# Side-chain changes in a minibinder against ribosomal protein L27

The target was 60S ribosomal protein L27 from *Dreissena polymorpha*.

Target sequence: MGKFMKSGKVVLVLGGRFAGRKAVIVKNYDEGTSDKPYGHALVAGIERYPRRVTRSMGKKKIKQKSKVKPFIRVYNYNHLMPTRYSIDVVLDKGAVNKEVFKDPARKRKAKREVKAKFEERYKSGKNKWFFQKLRF

Starting minibinder sequence: ESEEERFRRRFIRFAIYLLAANLLYPENEEEYKKDFREYLKYQGLSEEEIEEIFKKAKKEKKKMKAEEEKELLEQ

This is the structural model for those sequences.
């Protein structure tokens, strides 16, 4: 399973609140951990996708439509489906890790880091498929 | 229907749509198909289930292309 779930891989979430959402693997745990003795991954995904922007839009409108609402979750591999895509977004591993779930303030900081990186990537026009919502 | 059966049905639905979406562009299509088939086997799907997923994904891909072309004409 780790072959399909490497860091940077774009995956589809299969269950829970974010079923159908795209996410990127931040850290994979192929052998599990003591508290989760199964293959699982920390992911950063998109809860609310950015809207289409055009060259005719003003700077304020582009900023508003480019906003991304992220999520950070841990999923069992059985709840993740690999896509053909990978992205090389660099996330601060000191800020975006499993320890964020122990402290709401750390989780908020981690979400701000993910949000900033995703929005920067979207505005640059890279990884367009990642920022497009799949319809089911 | 059990919770397990409901999850399996959702899994298959997502597999069909994701495979269709990822095959809209032919680049490295055969390598991706091979990897995705391997993933499905690892998840415990039978050869019959896998072949049905691929068959339905091909049909869904055609629908996706047709819808995309229709939207372009309506610009």
């Amino acid at each position: 399973m780790g072959k399909f779930m490497k860091s940077g891989k774009v995956v589809l979430v299969l269950g829970g609140r974010f079923a159908g959402r795209k996410a990127v693997i931040v850290k994979n745990y192929d052998e599990g951990t003591s508290d989760k003795p199964y293959g699982h991954a920390l992911v950063a995904g998109i809860e609310r996708y950015p809207r289409r922007v055009t060259r005719s839009m003003g700077k304020k409108k582009i900023k508003q439509k480019s906003k991304v609402k992220p999520f950070i979750r841990v999923y069992n591999y059985n709840h993740l489906m690999p896509t053909r895509y990978s992205i090389d977004v660099v996330l601060d591993k000191g800020a975006v890790n499993k320890e964020v779930f122990k402290d709401p303030a750390r989780k908020r900081k981690a979400k701000r880091e993910v949000k900033a990186k995703f929005e920067e990537r979207y505005k640059s026009g890279k990884n367009k498929w990642f920022f497009q919502k799949l319809r089911f | 229907e059990s919770e397990e059966e409901r999850f399996r049905r959702r899994f298959i639905r997502f597999a069909i749509y994701l495979l269709a979406a990822n095959l809209l562009y032919p680049e490295n299509e055969e390598e991706y198909k091979k990897d995705f088939r391997e993933y499905l086997k690892y998840q415990g799907l039978s050869e019959e289930e896998i072949e049905e997923i691929f068959k339905k994904a091909k049909k869904e891909k055609k629908k996706m292309k047709a819808e995309e072309e229709k939207e372009l004409l309506e610009q």

All structures and binding effects described here were predicted by computation, and none was measured.

## 1. F14I

F14I reduced predicted binding. Phe14, in the binder's first helix, had lain against target Leu12, Leu14, Ala19, Gly20, Met81 and Phe136. Isoleucine kept Leu14, Met81 and Phe136 but no longer reached the others, and binder Tyr17 lost contact with target Arg135. A short, branched side chain apparently could not cover this broad hydrophobic patch as a ring did. The starting sequence remained the working design.

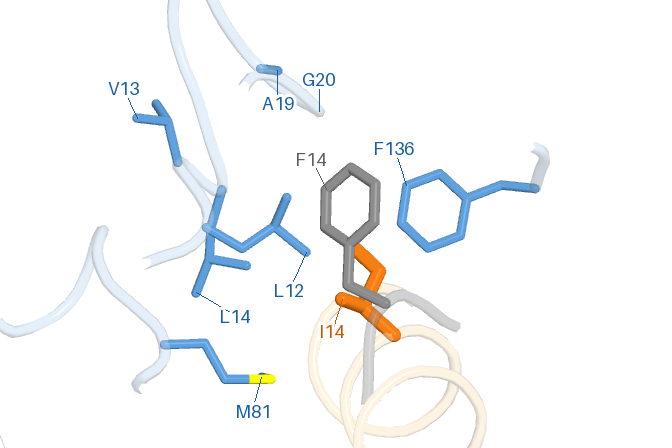
F14I, with the old side chain in gray, the new one in orange, and target residues including Leu12, Leu14, Gly20 and Met81 in blue. These views use one predicted model apiece and draw its polar contacts as dashes; the text goes by what most predictions agree on, which may be fewer bonds.

## 2. Y17E/Q43Y

The modelled interface deteriorated with Y17E/Q43Y. In the first helix, Tyr17 had touched target Arg135 and Phe136, whereas glutamate touched only Phe136. In the second, Tyr43 exchanged glutamine's contact with target Met1 for a hydrogen bond to the Asn78 backbone. Binder Glu67 gained a salt bridge to target Arg135, while binder Phe14 lost target Met81. The new polar bonds may not have repaid the lost packing, and neither change was kept.

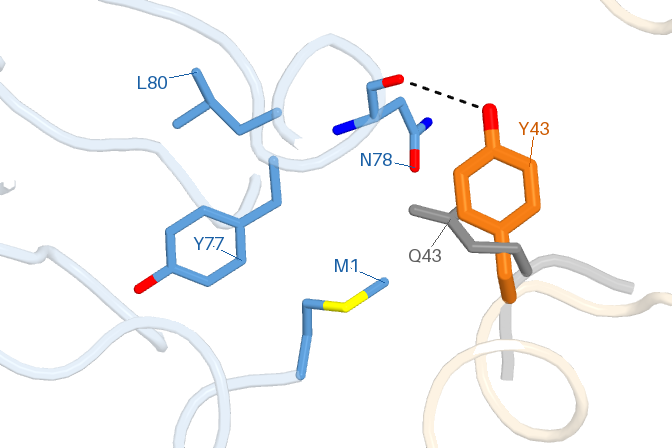
Q43Y beside target Met1, Tyr77, Asn78 and Leu80.

## 3. F36I/Q43S

With F36I/Q43S, predicted binding was sharply reduced, and the pair was discarded. In the binder's second helix, Phe36 had rested on target Met81 and Gln43 on target Met1. The variant could not be placed reliably on the target, so its contacts could not be interpreted. Both side chains had become smaller, which might have weakened the interface or the binder's own core.

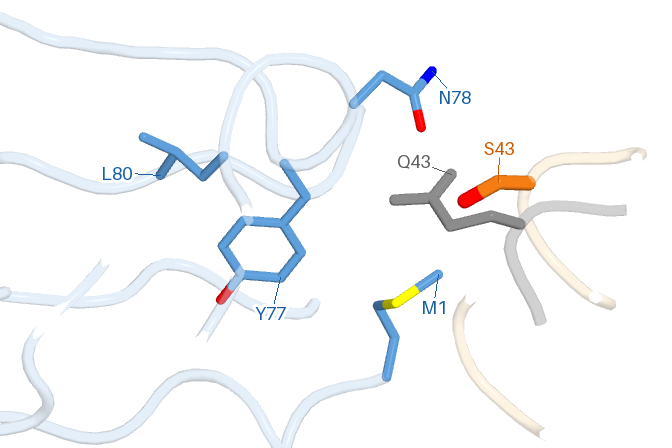
Q43S with target Met1, Tyr77, Asn78 and Leu80.

## 4. F11Y/E67I

Predicted binding was reduced by F11Y/E67I, which was not adopted. Tyr11, in the first helix, met target Leu14 and Met81 just as phenylalanine had. Position 67, in the third helix, had no persistent target contact in either form. Elsewhere, binder Phe7 lost target Leu14 and His79, and binder Tyr39 lost target Met81. A hydroxyl in these nonpolar surroundings may have disturbed the packing, although an indirect effect of Ile67 could not be excluded.

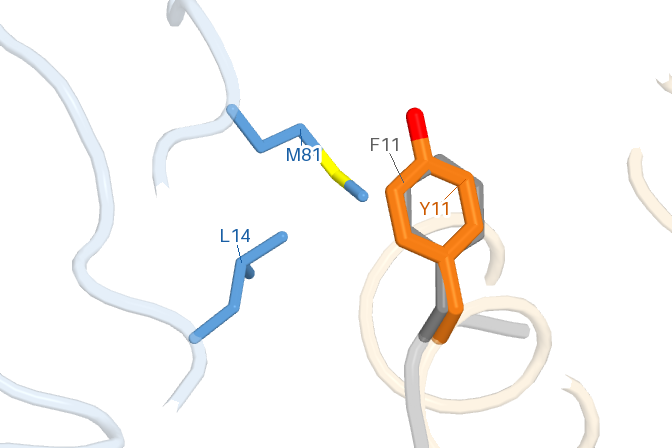
F11Y next to target Leu14 and Met81.

## 5. A21E

A21E improved the modelled interface. Ala21, in the first helix, had only grazed target Leu134. The longer glutamate lay against target Trp129 and formed a hydrogen bond with it, a plausible pairing because a carboxylate can accept a bond from the indole NH. Binder Arg10 also gained contact with target Ala19, while binder Tyr17 lost target Arg135. The improvement probably came from giving an underused position both reach and a polar partner. This variant became the working design.

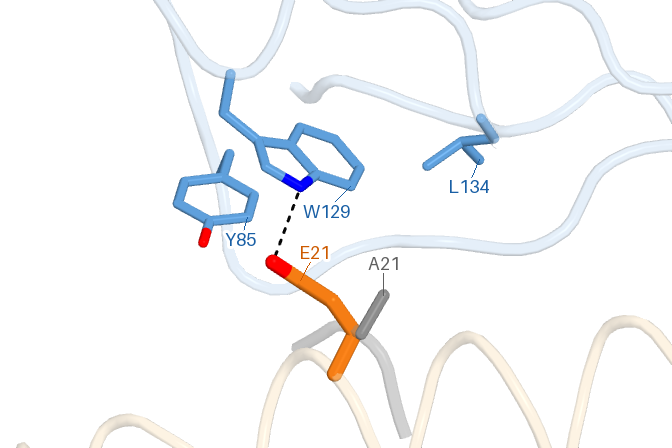
A21E among target Tyr85, Trp129 and Leu134.

## 6. Y17R/Q43T

Y17R/Q43T reduced predicted binding and was set aside. Arg17 retained tyrosine's contacts with target Leu134 and Phe136 and added a hydrogen bond to the Arg135 backbone. Thr43, however, lost the contacts that glutamine had made with target Met1 and Asn78. Binder Glu21 traded packing with target Trp129 for Leu134, while binder Arg10 and Asp35 lost target Ala19 and Phe4, respectively. These scattered losses seemed to outweigh the new bond, but could not be assigned to either change.

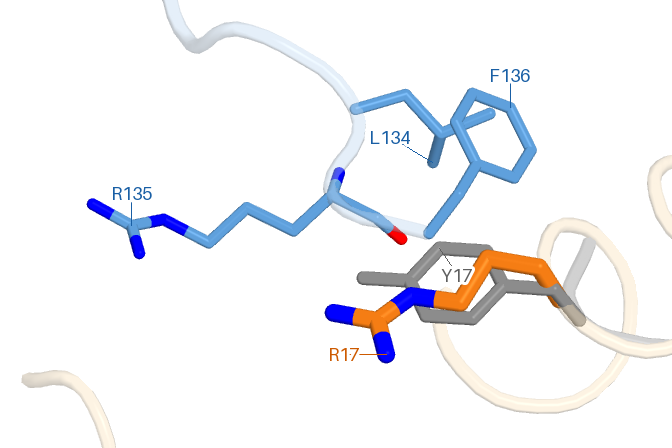
Y17R alongside target Leu134, Arg135 and Phe136.

## 7. A15V/N22S

The modelled interface deteriorated severely with A15V/N22S, and both changes were dropped. In the first helix, Val15 touched target Met81 as alanine had, while Ser22 kept only a trace of asparagine's contact with target Arg84. Binder Arg10 gained target Leu14, but the salt bridge from binder Glu38 to target Lys3 disappeared. The contacts did not fully explain so large a decline. Valine may have crowded a tight site, and both new residues favor helices only weakly.

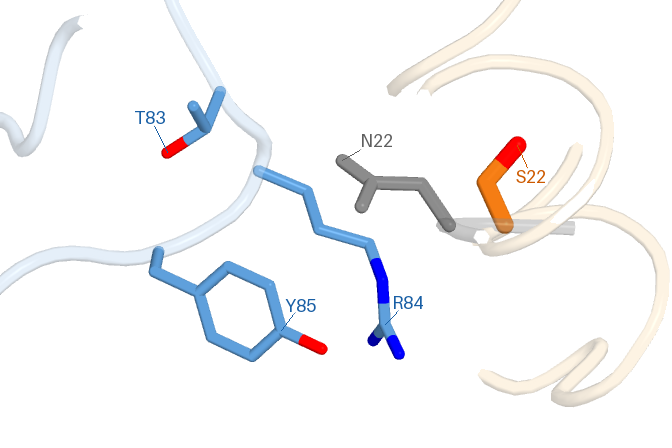
N22S near target Thr83, Arg84 and Tyr85.

## 8. F14Y/E38Q

Predicted binding was improved by F14Y/E38Q. Tyr14 preserved the ring's contacts with target Leu14, Gly20, Met81 and Phe136, reached Leu12, and formed a hydrogen bond to the Gly20 backbone. In the second helix, Gln38 replaced glutamate's salt bridge to target Lys3 with a hydrogen bond and also touched target Phe4. Unlike isoleucine, tyrosine kept the broad aromatic surface that position 14 seemed to need, although its share of the gain was not isolated. Both changes entered the working design.

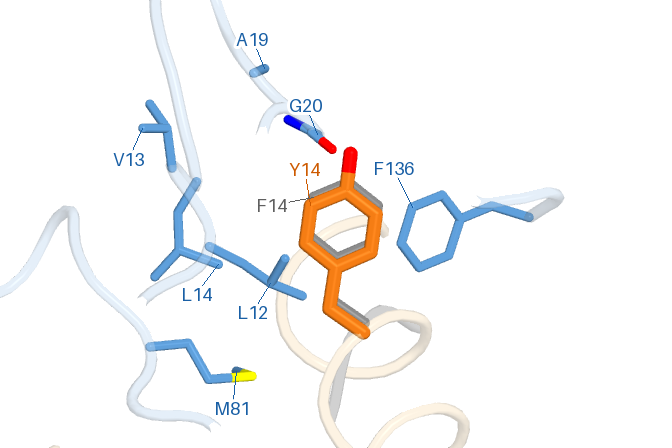
F14Y amid target Leu12, Leu14, Ala19, Gly20, Met81 and Phe136.

## 9. R10F

R10F reduced predicted binding. Arg10, in the first helix, had lain along target Leu14 and Ala19 and donated a hydrogen bond to the Leu14 backbone. Phenylalanine made no lasting contact. Binder Phe7 and Gln43 also lost target Gly15 and Asn78, respectively, and binder Asn22 moved its hydrogen bond to the backbone of target Arg84. The site apparently suited a flexible chain with a polar tip better than a rigid ring, and arginine was retained.

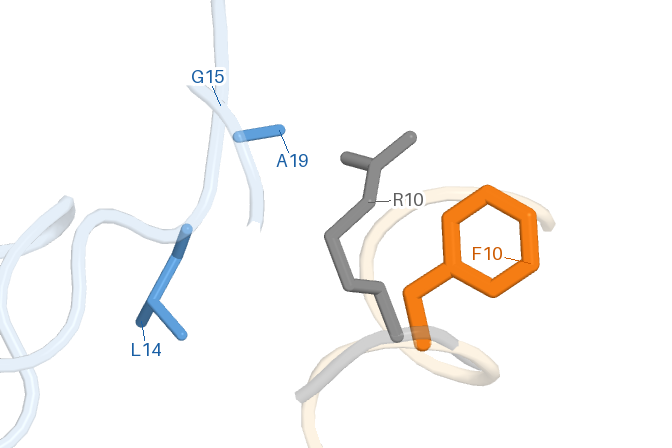
R10F with target Leu14, Gly15 and Ala19.

## 10. Y42W

Y42W left predicted binding essentially unchanged. Tyr42, in the second helix, had touched target Met1 and Phe4. Tryptophan kept Met1 and exchanged Phe4 for Tyr77 and Asn78, while binder Gln43 lost target Met1. The larger ring seemed to redistribute the packing without improving it, so tyrosine stayed.

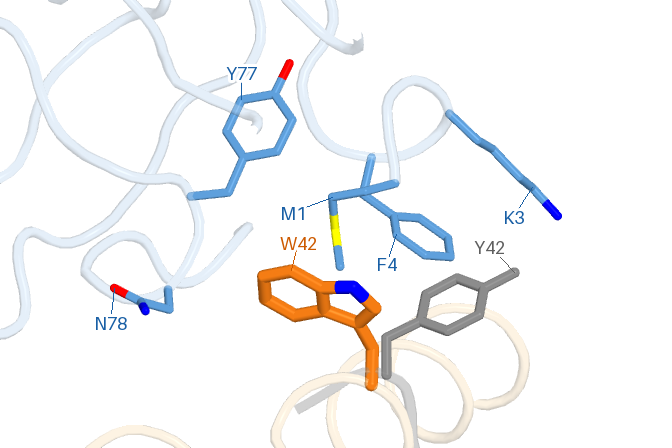
Y42W beside target Met1, Phe4, Tyr77 and Asn78.

## 11. E29Y

The modelled interface was about as good with E29Y as without it. Glu29, in the second helix, had only brushed target Arg84, and tyrosine found no stable partner. Although the glutamate was near a positive charge, it apparently contributed little. The working design stayed as it was.

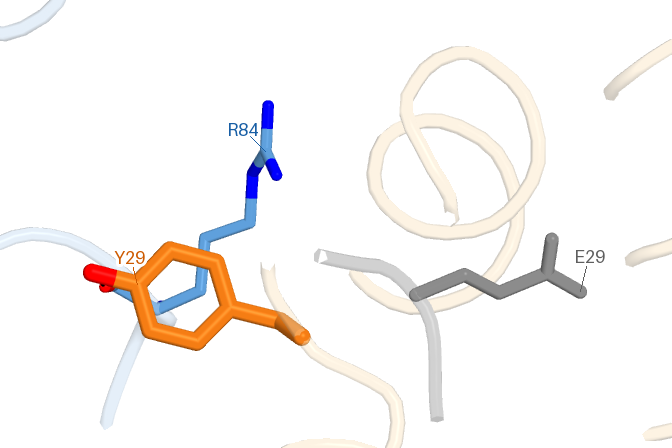
E29Y and target Arg84.

## 12. N28G/Y32F/D35M/Y42W

Predicted binding was largely unaffected by N28G/Y32F/D35M/Y42W, and none of the changes was taken up. Loop position 28 remained at the fringe of target Arg84. In the second helix, Phe32 kept contact with target Thr83 and Arg84 but lacked tyrosine's hydrogen bond to the Pro82 backbone. Met35 added target Pro82 to aspartate's contact with Phe4. Trp42 again exchanged target Phe4 for Tyr77 and Asn78, with binder Gln43 losing target Met1. Gains and losses may have cancelled, or all may have been small.

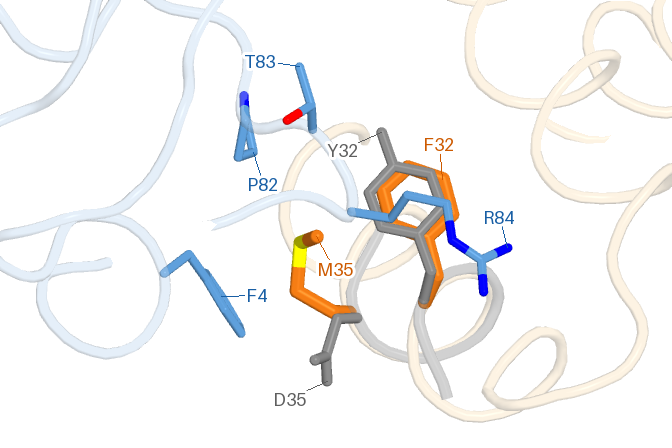
Y32F and D35M with target Phe4, Pro82, Thr83 and Arg84.

## 13. Y32F

On its own, Y32F made no appreciable difference to predicted binding and was not adopted. The ring still lay against target Thr83 and Arg84, without the hydrogen bond to the Pro82 backbone. The bond from binder Tyr14 to target Gly20 also disappeared. Neither bond appeared essential here, perhaps because bonding to a partner only just repays a hydroxyl for the water it gives up.

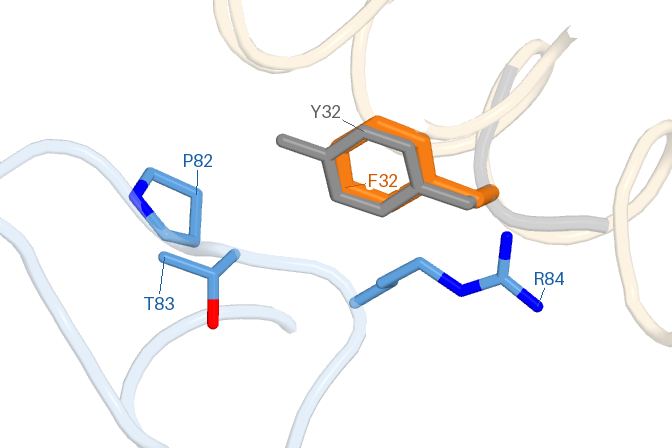
Y32F next to target Pro82, Thr83 and Arg84.

## 14. Y25I/E71Q

The modelled interface deteriorated with Y25I/E71Q, so the working design was kept. Tyr25, in the loop after the first helix, had used its backbone to form a hydrogen bond with target Arg84; isoleucine merely rested against that residue. Binder Tyr32 also lost its bond to target Pro82 and its contact with Thr83. Position 71, in the third helix, had no regular partner before or after. A branched side chain may have altered the loop's shape, though the two changes were not separated.

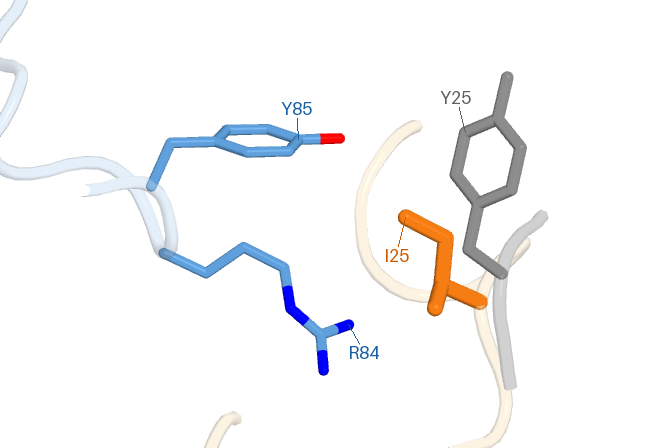
Y25I near target Arg84 and Tyr85.

## 15. F7I/N22A/E29Y/Y32F

F7I/N22A/E29Y/Y32F improved predicted binding, and all four changes were carried into the working design. In the first helix, Ile7 kept phenylalanine's contacts with target Leu14, Gly15 and His79, while Ala22 touched target Arg84 without asparagine's hydrogen bond. Tyr29 stayed clear of the target, and Phe32 retained only Arg84.

Binder Glu21 now formed a salt bridge with target Arg84, and binder Glu3 bonded to the target Gly16 backbone. Binder Phe11, Tyr14 and Asp35 lost target Leu14, Met81 and Phe4, respectively. Because E29Y and Y32F had each been neutral alone, the gain probably involved F7I, N22A or the combination. Alanine may have steadied the helix and left room for the target arginine to approach binder Glu21.

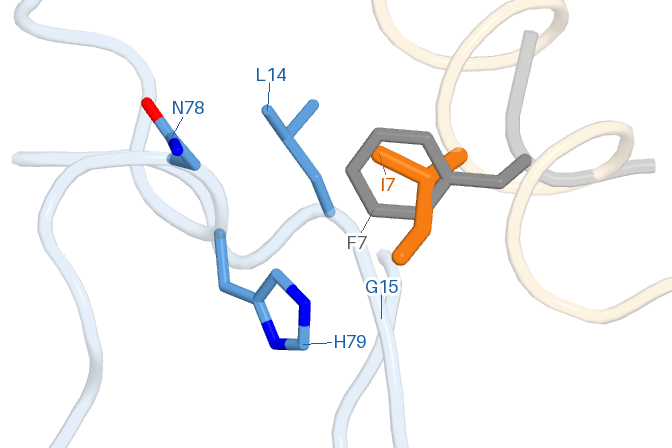
F7I among target Leu14, Gly15, Asn78 and His79.

## 16. R13Q/A15F

Predicted binding fell steeply with R13Q/A15F, which was discarded. In the first helix, Gln13 still touched target Phe136 and Phe15 still touched target Met81. Binder Phe11 regained target Leu14, while binder Ala22 lost target Arg84. Such modest shifts did not account for the decline. Both variants that enlarged Ala15 had fared very poorly, suggesting a lack of space, although each carried a second change.

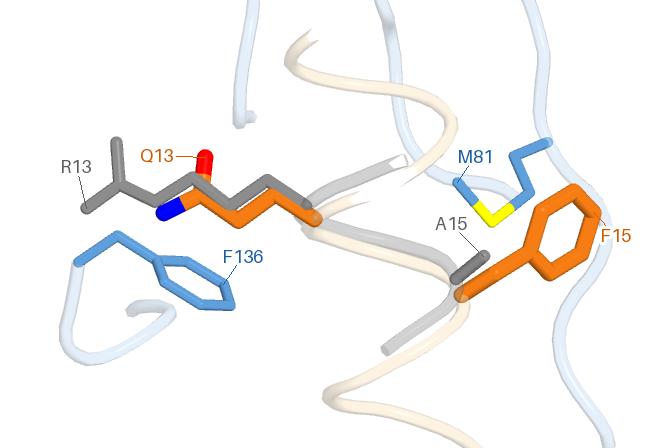
R13Q and A15F with target Met81 and Phe136.

## 17. A22V

A22V reduced predicted binding, and alanine was retained. Valine touched target Arg84 as alanine had, and binder Gln43 gained target Met1, so the contacts offered no explanation. Valine's branching and lower helix propensity were possible causes. A preference for a small helix former would also fit the earlier variants containing serine or alanine here.

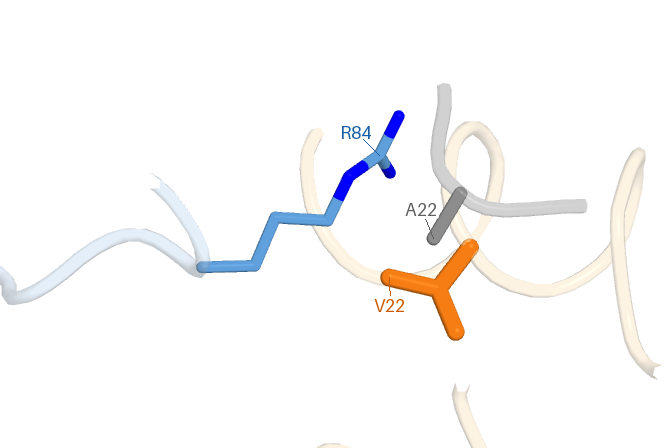
A22V beside target Arg84.

## 18. R13N/F36V

With R13N/F36V the modelled interface deteriorated, and neither change was kept. Asn13 scarcely reached target Phe136, against which arginine had lain. Val36 lost phenylalanine's contact with target Met81, as did the unchanged binder Ala15. Binder Phe11 gained target Leu14, and binder Asp35 and Gln38 gained target Phe4, apparently without compensating. Both replacements were probably too short for their sites.

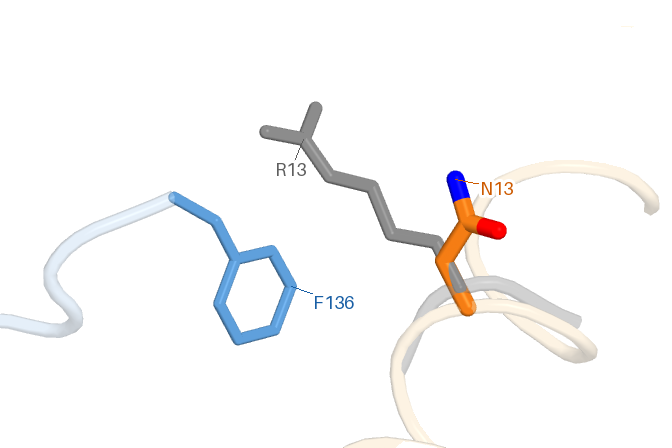
R13N and target Phe136.

## 19. R13Y/L18I

Predicted binding was reduced by R13Y/L18I, leaving the working design in place. Tyr13 made only glancing contact with target Phe136. Leu18, in the first helix, had fitted among target Leu12, Met81, Thr83 and Trp129; isoleucine lost Trp129, while binder Gln43 gained target Met1. Branching nearer the backbone may have shortened the reach of position 18, though either change could have caused the decline.

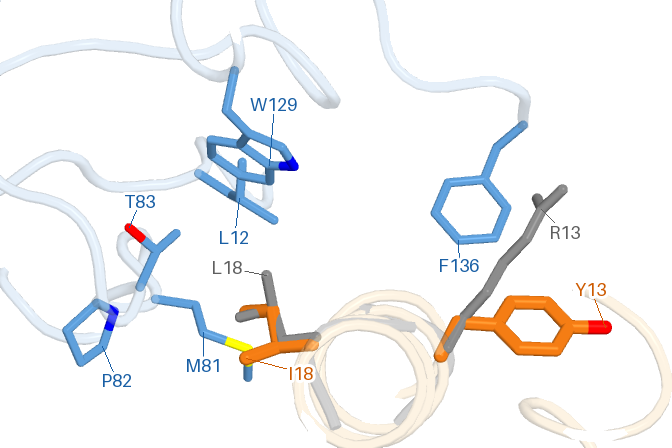
L18I and R13Y with target Leu12, Met81, Thr83, Trp129 and Phe136.

## The resulting design

The best design was variant 15, which differed from the start by F7I/F14Y/A21E/N22A/E29Y/Y32F/E38Q. Its predicted binding was greatly improved over that of the starting sequence, and its interface was modelled with confidence.

Final sequence: ESEEERIRRRFIRYAIYLLAEALLYPENYEEFKKDFRQYLKYQGLSEEEIEEIFKKAKKEKKKMKAEEEKELLEQ

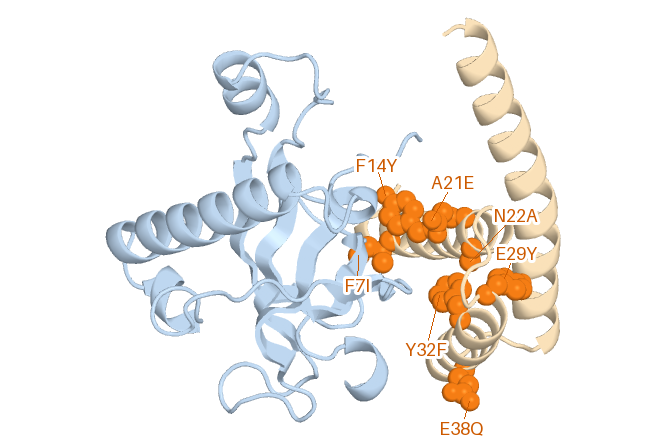
The whole final complex, with the target in pale blue, the binder in pale orange and the side chains that differ from the start as orange spheres.

## What the predictions favored

The predictions favored a hydrophobic helical face over target Leu12, Leu14, Met81 and Phe136. On the binder, this meant an aromatic ring at position 14, supported by Phe11, Tyr17 and Leu18, with isoleucine accommodated at 7. In the second helix, Phe36 met target Met81, and Tyr39 spanned target Met1, Phe4, Met81 and Pro82 while bonding to the Leu80 backbone.

Around this core, the models favored long polar side chains on the binder: Glu21 toward target Arg84, Tyr85 and Trp129, Arg10 toward the target Leu14 backbone, and, less certainly, Arg13 against target Phe136 and Gln38 toward target Lys3. The backbone of binder Tyr25 and Glu27 also held target Arg84. Alanine was preferred at binder positions 15 and 22, whereas 29, 32 and 42 tolerated the replacements tried.

The clearest binder changes to avoid were isoleucine at 14, phenylalanine at 10 and valine at 22, each of which reduced predicted binding alone. On the evidence of combined changes, the predictions also argued against enlarging Ala15, shrinking Phe36, or replacing Phe11, Arg13, Tyr17, Leu18, Tyr25 or Gln43 with the residues tried.